A nanobody against the rRNA methyltransferase RlmH

The target was the 23S rRNA (pseudouridine(1915)-N(3))-methyltransferase RlmH from Eubacteriales: MQIKLIVVGNVKETFYQNKIEEFQKQINKKISIQLICLKDESIPKQTSETVIRKIKETEGEKILSQIQNTDYVAALCIDGKKMDNSKIKKSIATAEQRGKSSIAFVIGGSLGLSDAVVKRADEKISFSNMTFPHQLMRVMLMEVLADTICGK

The starting binder was a nanobody of 124 residues: QVQLQESGGGLVQAGGSLRLSCAASGRTSSLSAVGWFRQAPGKEREFVATVNLIRDYTVYADFVKGRFTLSRDNAKNMVYLQMNSLKPEDTAVYYCGASTSGQIMLRRGPVSYWGQGTQVTVSS

The two are predicted to dock like this:
């Protein structure tokens, strides 16, 4: 079982970059993890709903290009089920039970995930009720993954 | 906690203009987006214009077609909607909405706080 983490946008803060590297190193001691960072689309300073929808669809196509049929896909959505160590263990077990080679966690950019990505997902998960920047969401997900996999 | 209060609504002739104001108070530093929605009688509340405060971009509903302009005064925690070339179909209660989710505010779902609304009536 391999873990993929597919994210949209760059982490600019050095502190967050260092945390991601620390957690990735910890997880790799136990299970292979691949971090796939996709470039977010440019957003015009003044734009329309139609243009935003097209940009969101383009980001979604890039995400889907990184997903294989053998991937169990967990998409981070506001309306997803609350994530904790127990939920992550259950998701991994479900992926193994279905004969999947990997579990892919997907985090969209500030525009959110396209309908196509959500439709492809095998489940939806979310952080708690607090609002977080998408950069912080990937750090928090990797922290939960490290805790779950490394037995903390 | 964030409070939003709208003002500037009223009755106007078709082709006329109005400027709506939204005053934000409370923990406004937590906001990621602010904008305007509207609701006509018997219809769902729909997106009009919103600004993303994190990436500093503004999105307009397609029906706006350049007639409305969203602007801000950050020192006063004010958001404005300048509405020009008003049509009878623009008649609605206009709501200021704000979000802390970081997600784009094109629907009710991401909205964390609402104002009480201000009536805009456009007569022919």
């Amino acid at each position: 079982m391999q873990i993929k983490l597919i994210v949209v946008g760059n982490v600019k803060e050095t502190f967050y970059q260092n945390k991601i590297e620390e957690f990735q190193k910890q997880i790799n001691k136990k299970i292979s993890i691949q971090l796939i960072c996709l470039k977010d689309e440019s957003i015009p300073k003044q734009t329309s709903e139609t243009v935003i929808r097209k940009i969101k669809e383009t980001e979604g196509e890039k995400i889907l290009s990184q997903i294989q049929n053998t991937d169990y896909v967990a998409a981070l959505c506001i309306d997803g089920k609350k994530m904790d160590n127990s939920k992550i263990k259950k998701s991994i077990a479900t992926a193994e039970q279905r004969g999947k080679s990997s579990i892919a966690f997907v985090i969209g950019g500030s525009l959110g995930l396209s309908d196509a990505v959500v439709k492809r997902a095998d489940e939806k998960i979310s952080f708690s009720n607090m609002t977080f920047p998408h950069q912080l969401m990937r750090v928090m997900l990797m922290e939960v993954l490290a805790d779950t996999i490394c037995g903390k | 906690q964030v409070q939003l209060q709208e003002s500037g609504g009223g009755l106007v002739q078709a082709g006329g203009s109005l400027r709506l104001s939204c005053a934000a108070s409370g923990r406004t530093s937590s906001l990621s987006a602010v904008g305007w929605f509207r609701q006509a009688p018997g219809k769902e509340r729909e997106f009009v214009a919103t600004v993303n405060l994190i990436r500093d971009y503004t999105v307009y509903a397609d029906f706006v077609k350049g007639r409305f302009t969203l602007s801000r005064d950050n020192a006063k925690n004010m958001v404005y909607l300048q509405m020009n070339s008003l049509k009878p179909e623009d008649t609605a209660v206009y709501y200021c909405g704000a979000s802390t989710s970081g997600q784009i505010m094109l629907r009710r779902g991401p909205v964390s706080y609402w104002g009480q609304g201000t009536q805009v009536t456009v007569s022919s």

The site took in the target's stretch from D40 to I52, its loop around S110 and L111, and the surface near I78 and T131. Nanobody residues T58 and Y60 paired their backbone with target K45, T47 and E49. Nearby in CDR2, R55 and D56 formed salt bridges with target D40 and K45, while CDR3 reached the rest of the site. Numbering is sequential along each chain and follows no antibody scheme.

All structures and outcomes here were computed, so they are plausible predictions that no experiment has checked. Each step mutated the incumbent, the best design so far, and was judged against it. Mutations were carried forward only when they produced a new incumbent.

The first step, I104→V in CDR3, was predicted to be tolerated, with no real change in binding. Valine kept the backbone hydrogen bond to target S110 and still rested against L111, so the shorter branched side chain apparently did the same job.

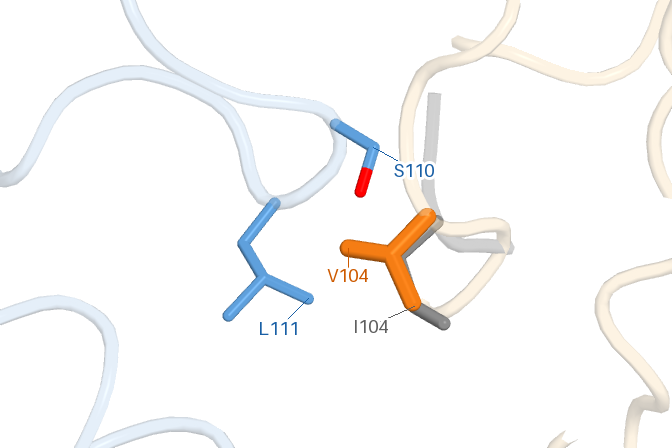
I104→V beside target S110 and L111, with the old side chain in gray, the new one in orange and target residues in blue. Here and below, any dashes link polar atoms that lie close in one sampled model; the description keeps to bonds found in a majority of the models.

The combination D56→E + Y57→L + T58→Q + I104→K was predicted to impair binding. E56 preserved the salt bridge to target K45, and Q58 added a hydrogen bond to target Q46. However, L57 no longer reached target L111, K104 had no stable contact, and the nanobody shifted, breaking the bridge from R55 to target D40. Lost hydrophobic cover of L111 may have contributed, although no single mutation could be blamed.

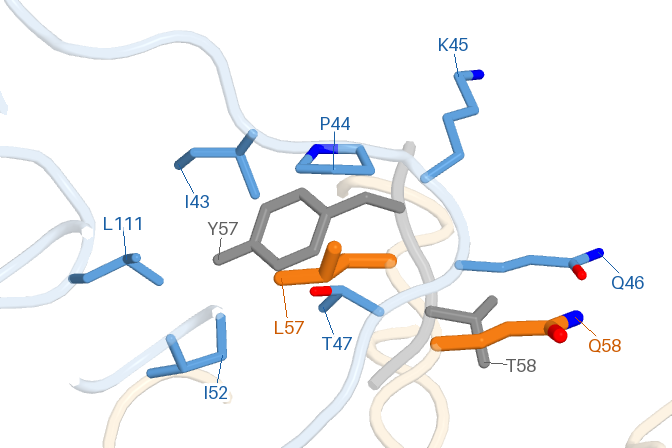
Y57→L and T58→Q with target I43 to T47, I52 and L111.

D56→W left predicted binding about the same. Tryptophan gave up the salt bridge and only grazed target K45, while binder I104 picked up contact with target I52. The charge pair at this position therefore seemed dispensable.

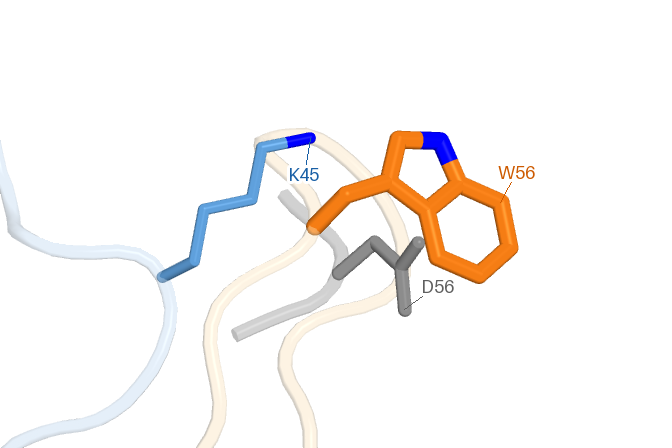
D56→W next to target K45.

Together, D56→E + Y57→F + T58→V + V59→I were predicted to be neutral. F57 and I59 met the same target residues as their predecessors, and V58 kept the backbone pairing while leaning on target Q46. E56 made no salt bridge this time. Small gains and losses could have cancelled within the group.

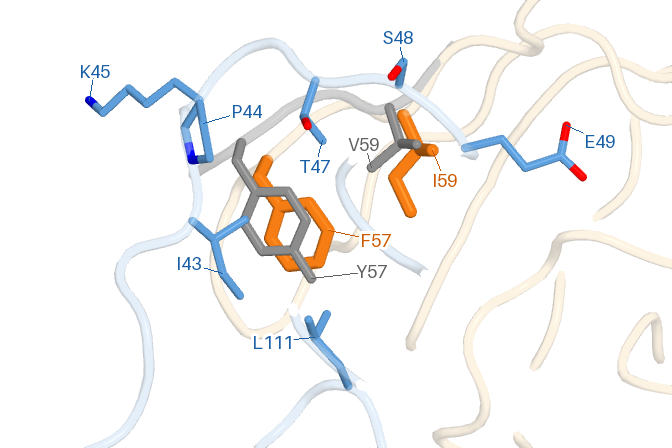
Y57→F and V59→I with target I43 to K45 and T47 to E49.

Y57→T brought a predicted loss. Tyrosine had spanned target I43, K45 and L111, whereas threonine reached only I43. Elsewhere, binder Y60 lost its hydrogen bond to target Q46, and binder Q103 its contact with target I78. A short polar side chain was probably unable to cover the nonpolar surface that the ring had occupied.

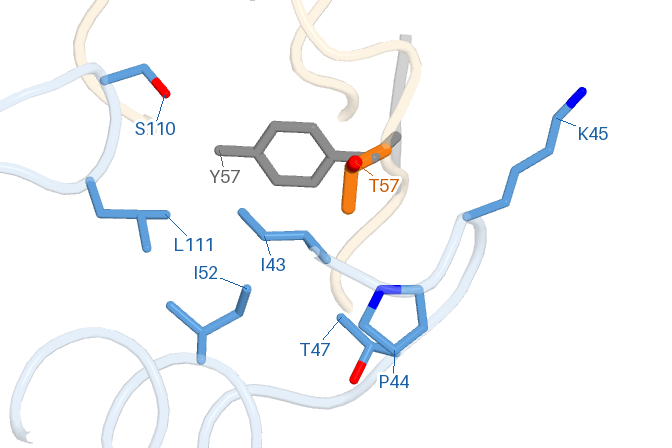
Y57→T among target residues including I43, K45, I52 and L111.

With T58→L, predicted binding was essentially unchanged. The hydrogen bonds to target K45 and T47 survived and leucine settled against Q46, although that target residue lost its bond to binder Y60. Position 58 bonded through its main chain, which likely explains its freedom to change side chain.

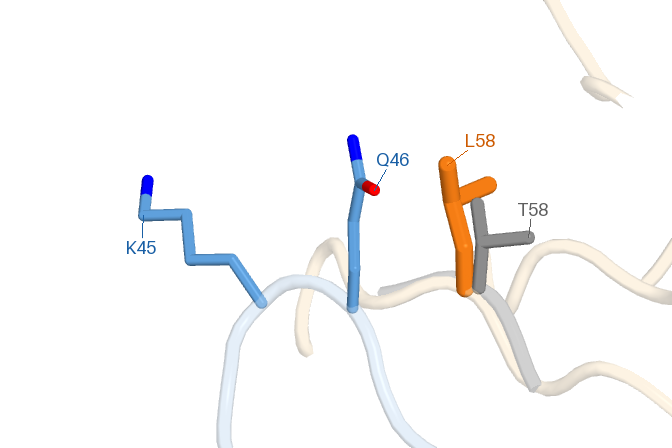
T58→L beside target K45 and Q46.

S101→L in CDR3 was predicted to make little difference. Serine had lain at the margin of target I78 and F132, and leucine made fuller contact with I78 and M130. The added hydrophobic contact brought no evident benefit, and the starting design remained the incumbent.

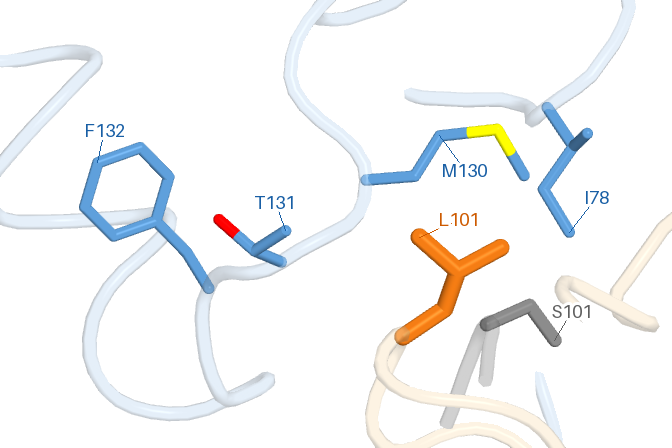
S101→L with target I78, M130, T131 and F132.

After R55→N, predicted binding was weaker. Arginine had paired with target D40 and lain along I43, but asparagine merely brushed K45. The nanobody moved, and its D56 salt bridge and the contacts of I104 with target S110 and L111 disappeared. The long, positively charged side chain appeared to supply an anchor that a short neutral amide could not.

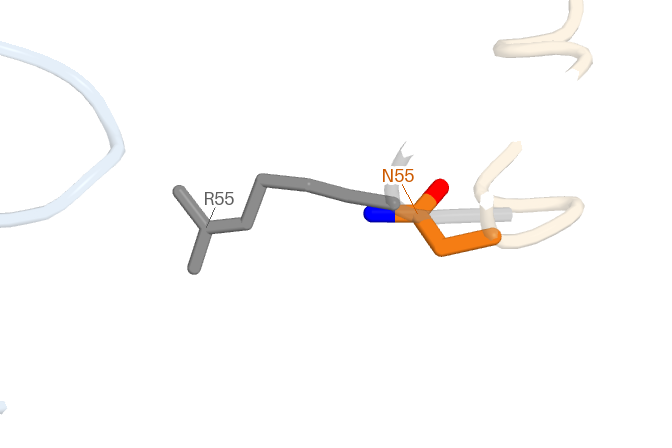
R55→N, with the old binder superimposed on the new pose.

Q103→K was predicted to be tolerated, without gain. Glutamine's contact with target I78 gave way to a glancing approach to target G109 and S110, while binder I104 gained contact with target I52. Neither flexible polar residue seemed to contribute much here.

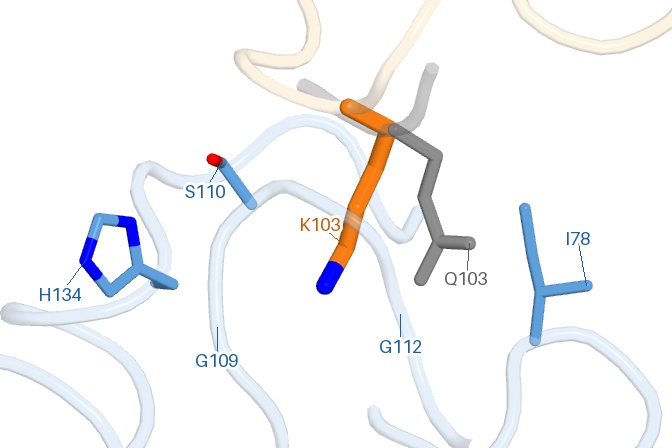
Q103→K with target I78, G109, S110, G112 and H134.

Y57→F alone was predicted to improve binding and gave a new incumbent. Phenylalanine retained the contacts with target I43, K45 and L111 and added I52. Removing the hydroxyl probably let the ring sit more comfortably among these aliphatic groups. The same mutation had been part of a neutral combination earlier, where its companions may have masked the benefit.

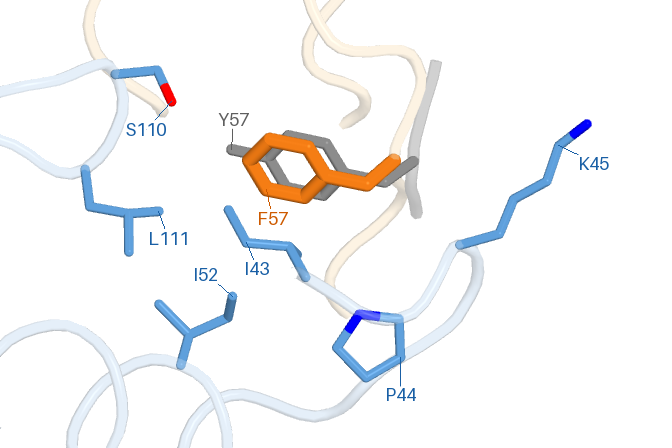
Y57→F among target I43, P44, K45, I52, S110 and L111.

On this background, R55→A was predicted to be damaging. In the incumbent, arginine formed the salt bridge to target D40, lay against I43, and hydrogen bonded to S110 and the backbone of E41. Alanine maintained none of this. Taken with the asparagine result, the loss suggested that the site favored arginine's reach and charged, hydrogen-bonding tip.

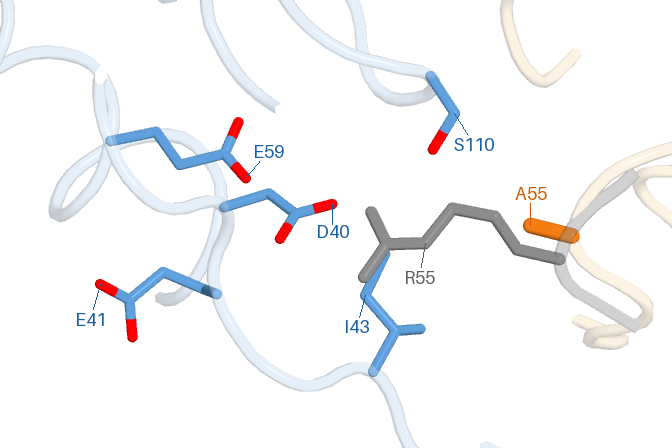
R55→A with target D40, E41, I43, E59 and S110.

R107→K had no appreciable effect on predicted binding. Neither residue held a lasting contact with the target in this setting, and the positive charge was conserved, so the interface presumably had little to respond to.

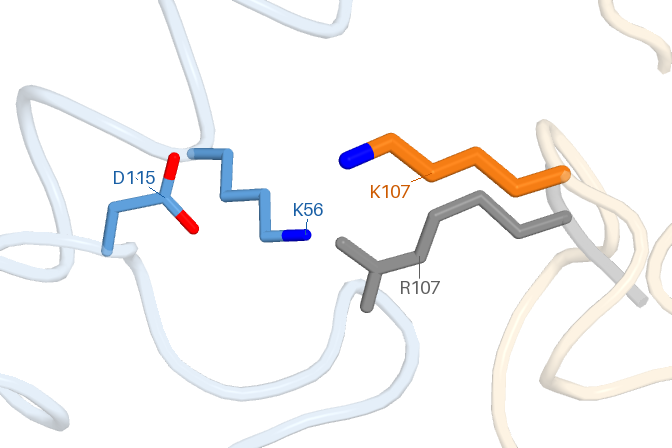
R107→K with target K56 and D115.

P110→A in the binder's CDR3 was predicted to be neutral. Proline had rested on target I78, which alanine scarcely reached, and the bond from binder Y60 to target Q46 was lost. The proline ring itself did not appear to be required.

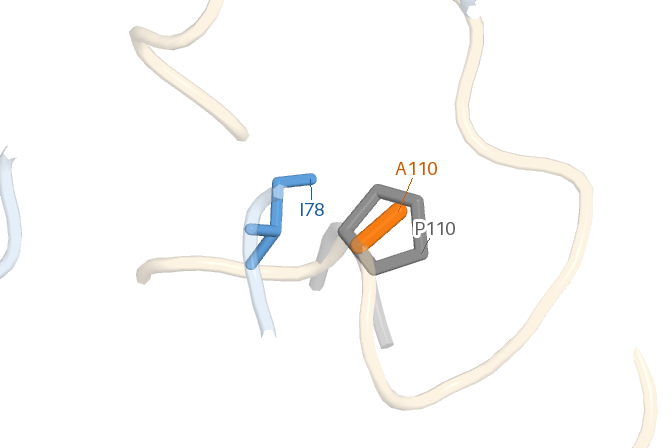
Binder P110→A beside target I78.

With P110→V, the nanobody was predicted to bind more tightly, and V110 joined F57 in the incumbent. Valine lay against target I78 as proline had. Binder D62 gained a hydrogen bond to the backbone of target E49, while Y60 lost its bond to target Q46. A branched side chain may have fitted I78 better than proline or alanine did, but the contacts did not clearly explain the gain.

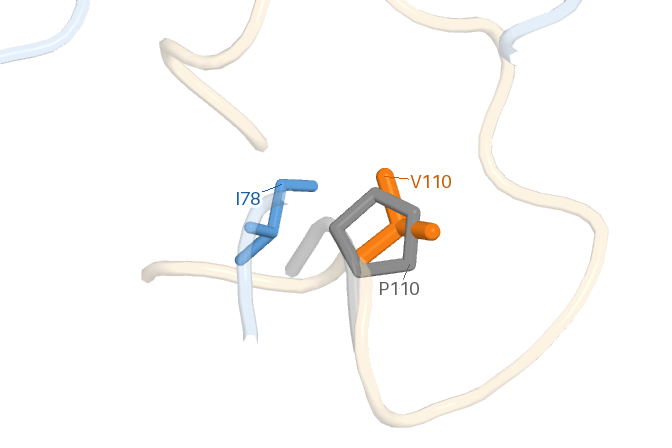
Binder P110→V beside target I78.

The CDR3 combination S101→Y + Q103→L + I104→K + G109→A produced a large predicted loss. Y101 made new contacts with target N129, M130 and T131, and L103 lay against target S110 and L111. Yet K104 lost isoleucine's backbone bond and hydrophobic contact with that loop, A109 had no stable partner, and binder R55 let go of target D40 and E41. The new contacts evidently failed to repay the old. Both combinations containing I104→K had fared badly, which cast suspicion on a charge beside target L111, although that mutation was never tested alone.

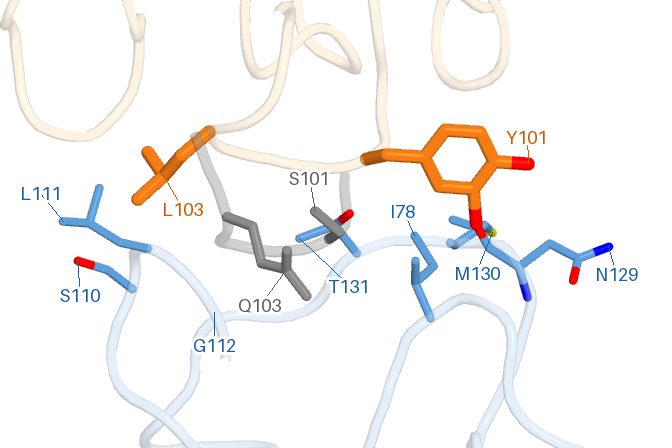
S101→Y and Q103→L with target I78, S110 to G112 and N129 to T131.

The L106→I variant was predicted to bind more weakly. Both isomers only skimmed target I52, so the direct contacts offered no explanation. Elsewhere, binder R55 and F57 no longer pressed against target S110, and Q103 left target G112, although binder V59 and I104 gained contacts. Branching nearer the backbone may have altered how CDR3 sat.

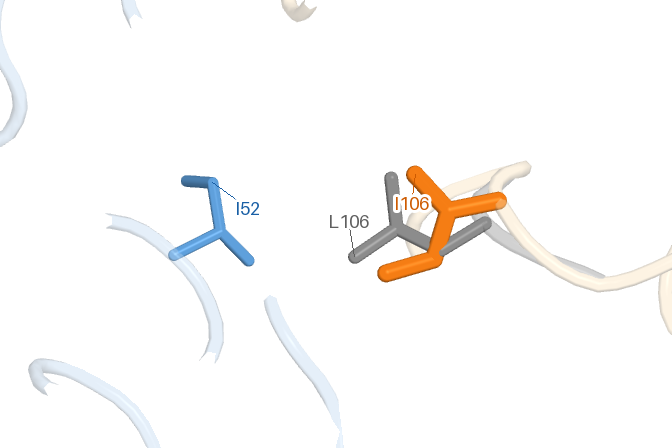
L106→I near target I52.

N52→H + Q103→Y + L106→I + G109→P was predicted to be advantageous, and all four mutations were kept. Where glutamine had met only target G112, Y103 spread across target I78, G109, S110, G112, H134 and M137. Binder H52 made firmer contact with target S110, and binder S101 gained a backbone hydrogen bond with target H134. I106 and P109 stayed at the fringe of the interface. A broad ring bridging these target segments was a plausible source of the gain, but no variant isolated it. The set also included L106→I, a predicted loss on its own, whose cost was presumably outweighed or changed by its neighbors.

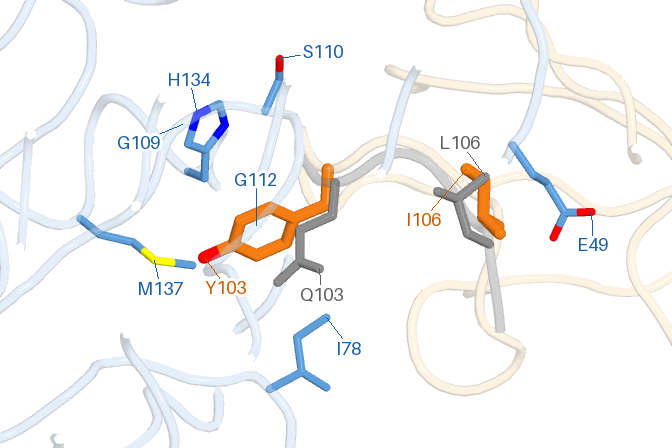
Q103→Y and L106→I with target E49, I78, G109, S110, G112, H134 and M137.

This design was the best overall. It carried N52→H + Y57→F + Q103→Y + L106→I + G109→P + P110→V, its interface was modelled with confidence, and its predicted binding was far stronger than that of the starting nanobody.

Its sequence was: QVQLQESGGGLVQAGGSLRLSCAASGRTSSLSAVGWFRQAPGKEREFVATVHLIRDFTVYADFVKGRFTLSRDNAKNMVYLQMNSLKPEDTAVYYCGASTSGYIMIRRPVVSYWGQGTQVTVSS

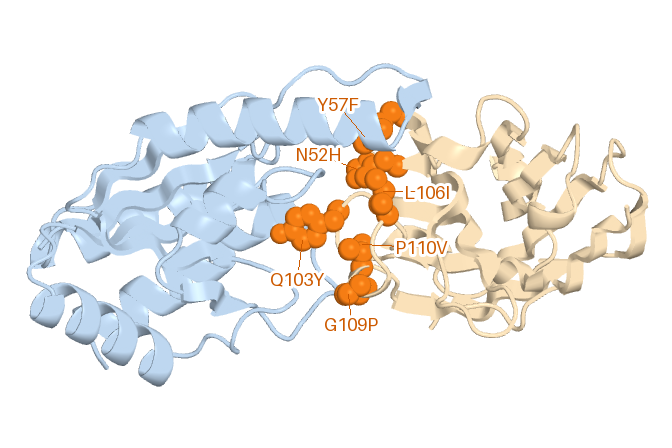
The whole final complex, with the target in pale blue, the binder in pale orange and the side chains that differ from the start as orange spheres.

The predictions favored a binder that paired the backbone of positions 58 and 60 with target K45, T47 and E49, and supported that pairing with particular side chains. Position 55 called for arginine to reach target D40, and position 57 for an aromatic ring, preferably phenylalanine, against target I43, K45, I52 and L111. In CDR3, they favored isoleucine or valine at 104 beside target L111, and valine at 110 against target I78. Tyrosine at 103, reaching target H134 and M137, was favored as part of a set with binder H52, I106 and P109.

Binder positions 56, 58, 101 and 107 accepted the single mutations tried without predicted gain or loss. The predictions argued against short side chains at 55, threonine at 57, L106→I by itself and, less certainly, lysine at 104. They gave no support to adding contacts elsewhere at the expense of those with target D40 and L111.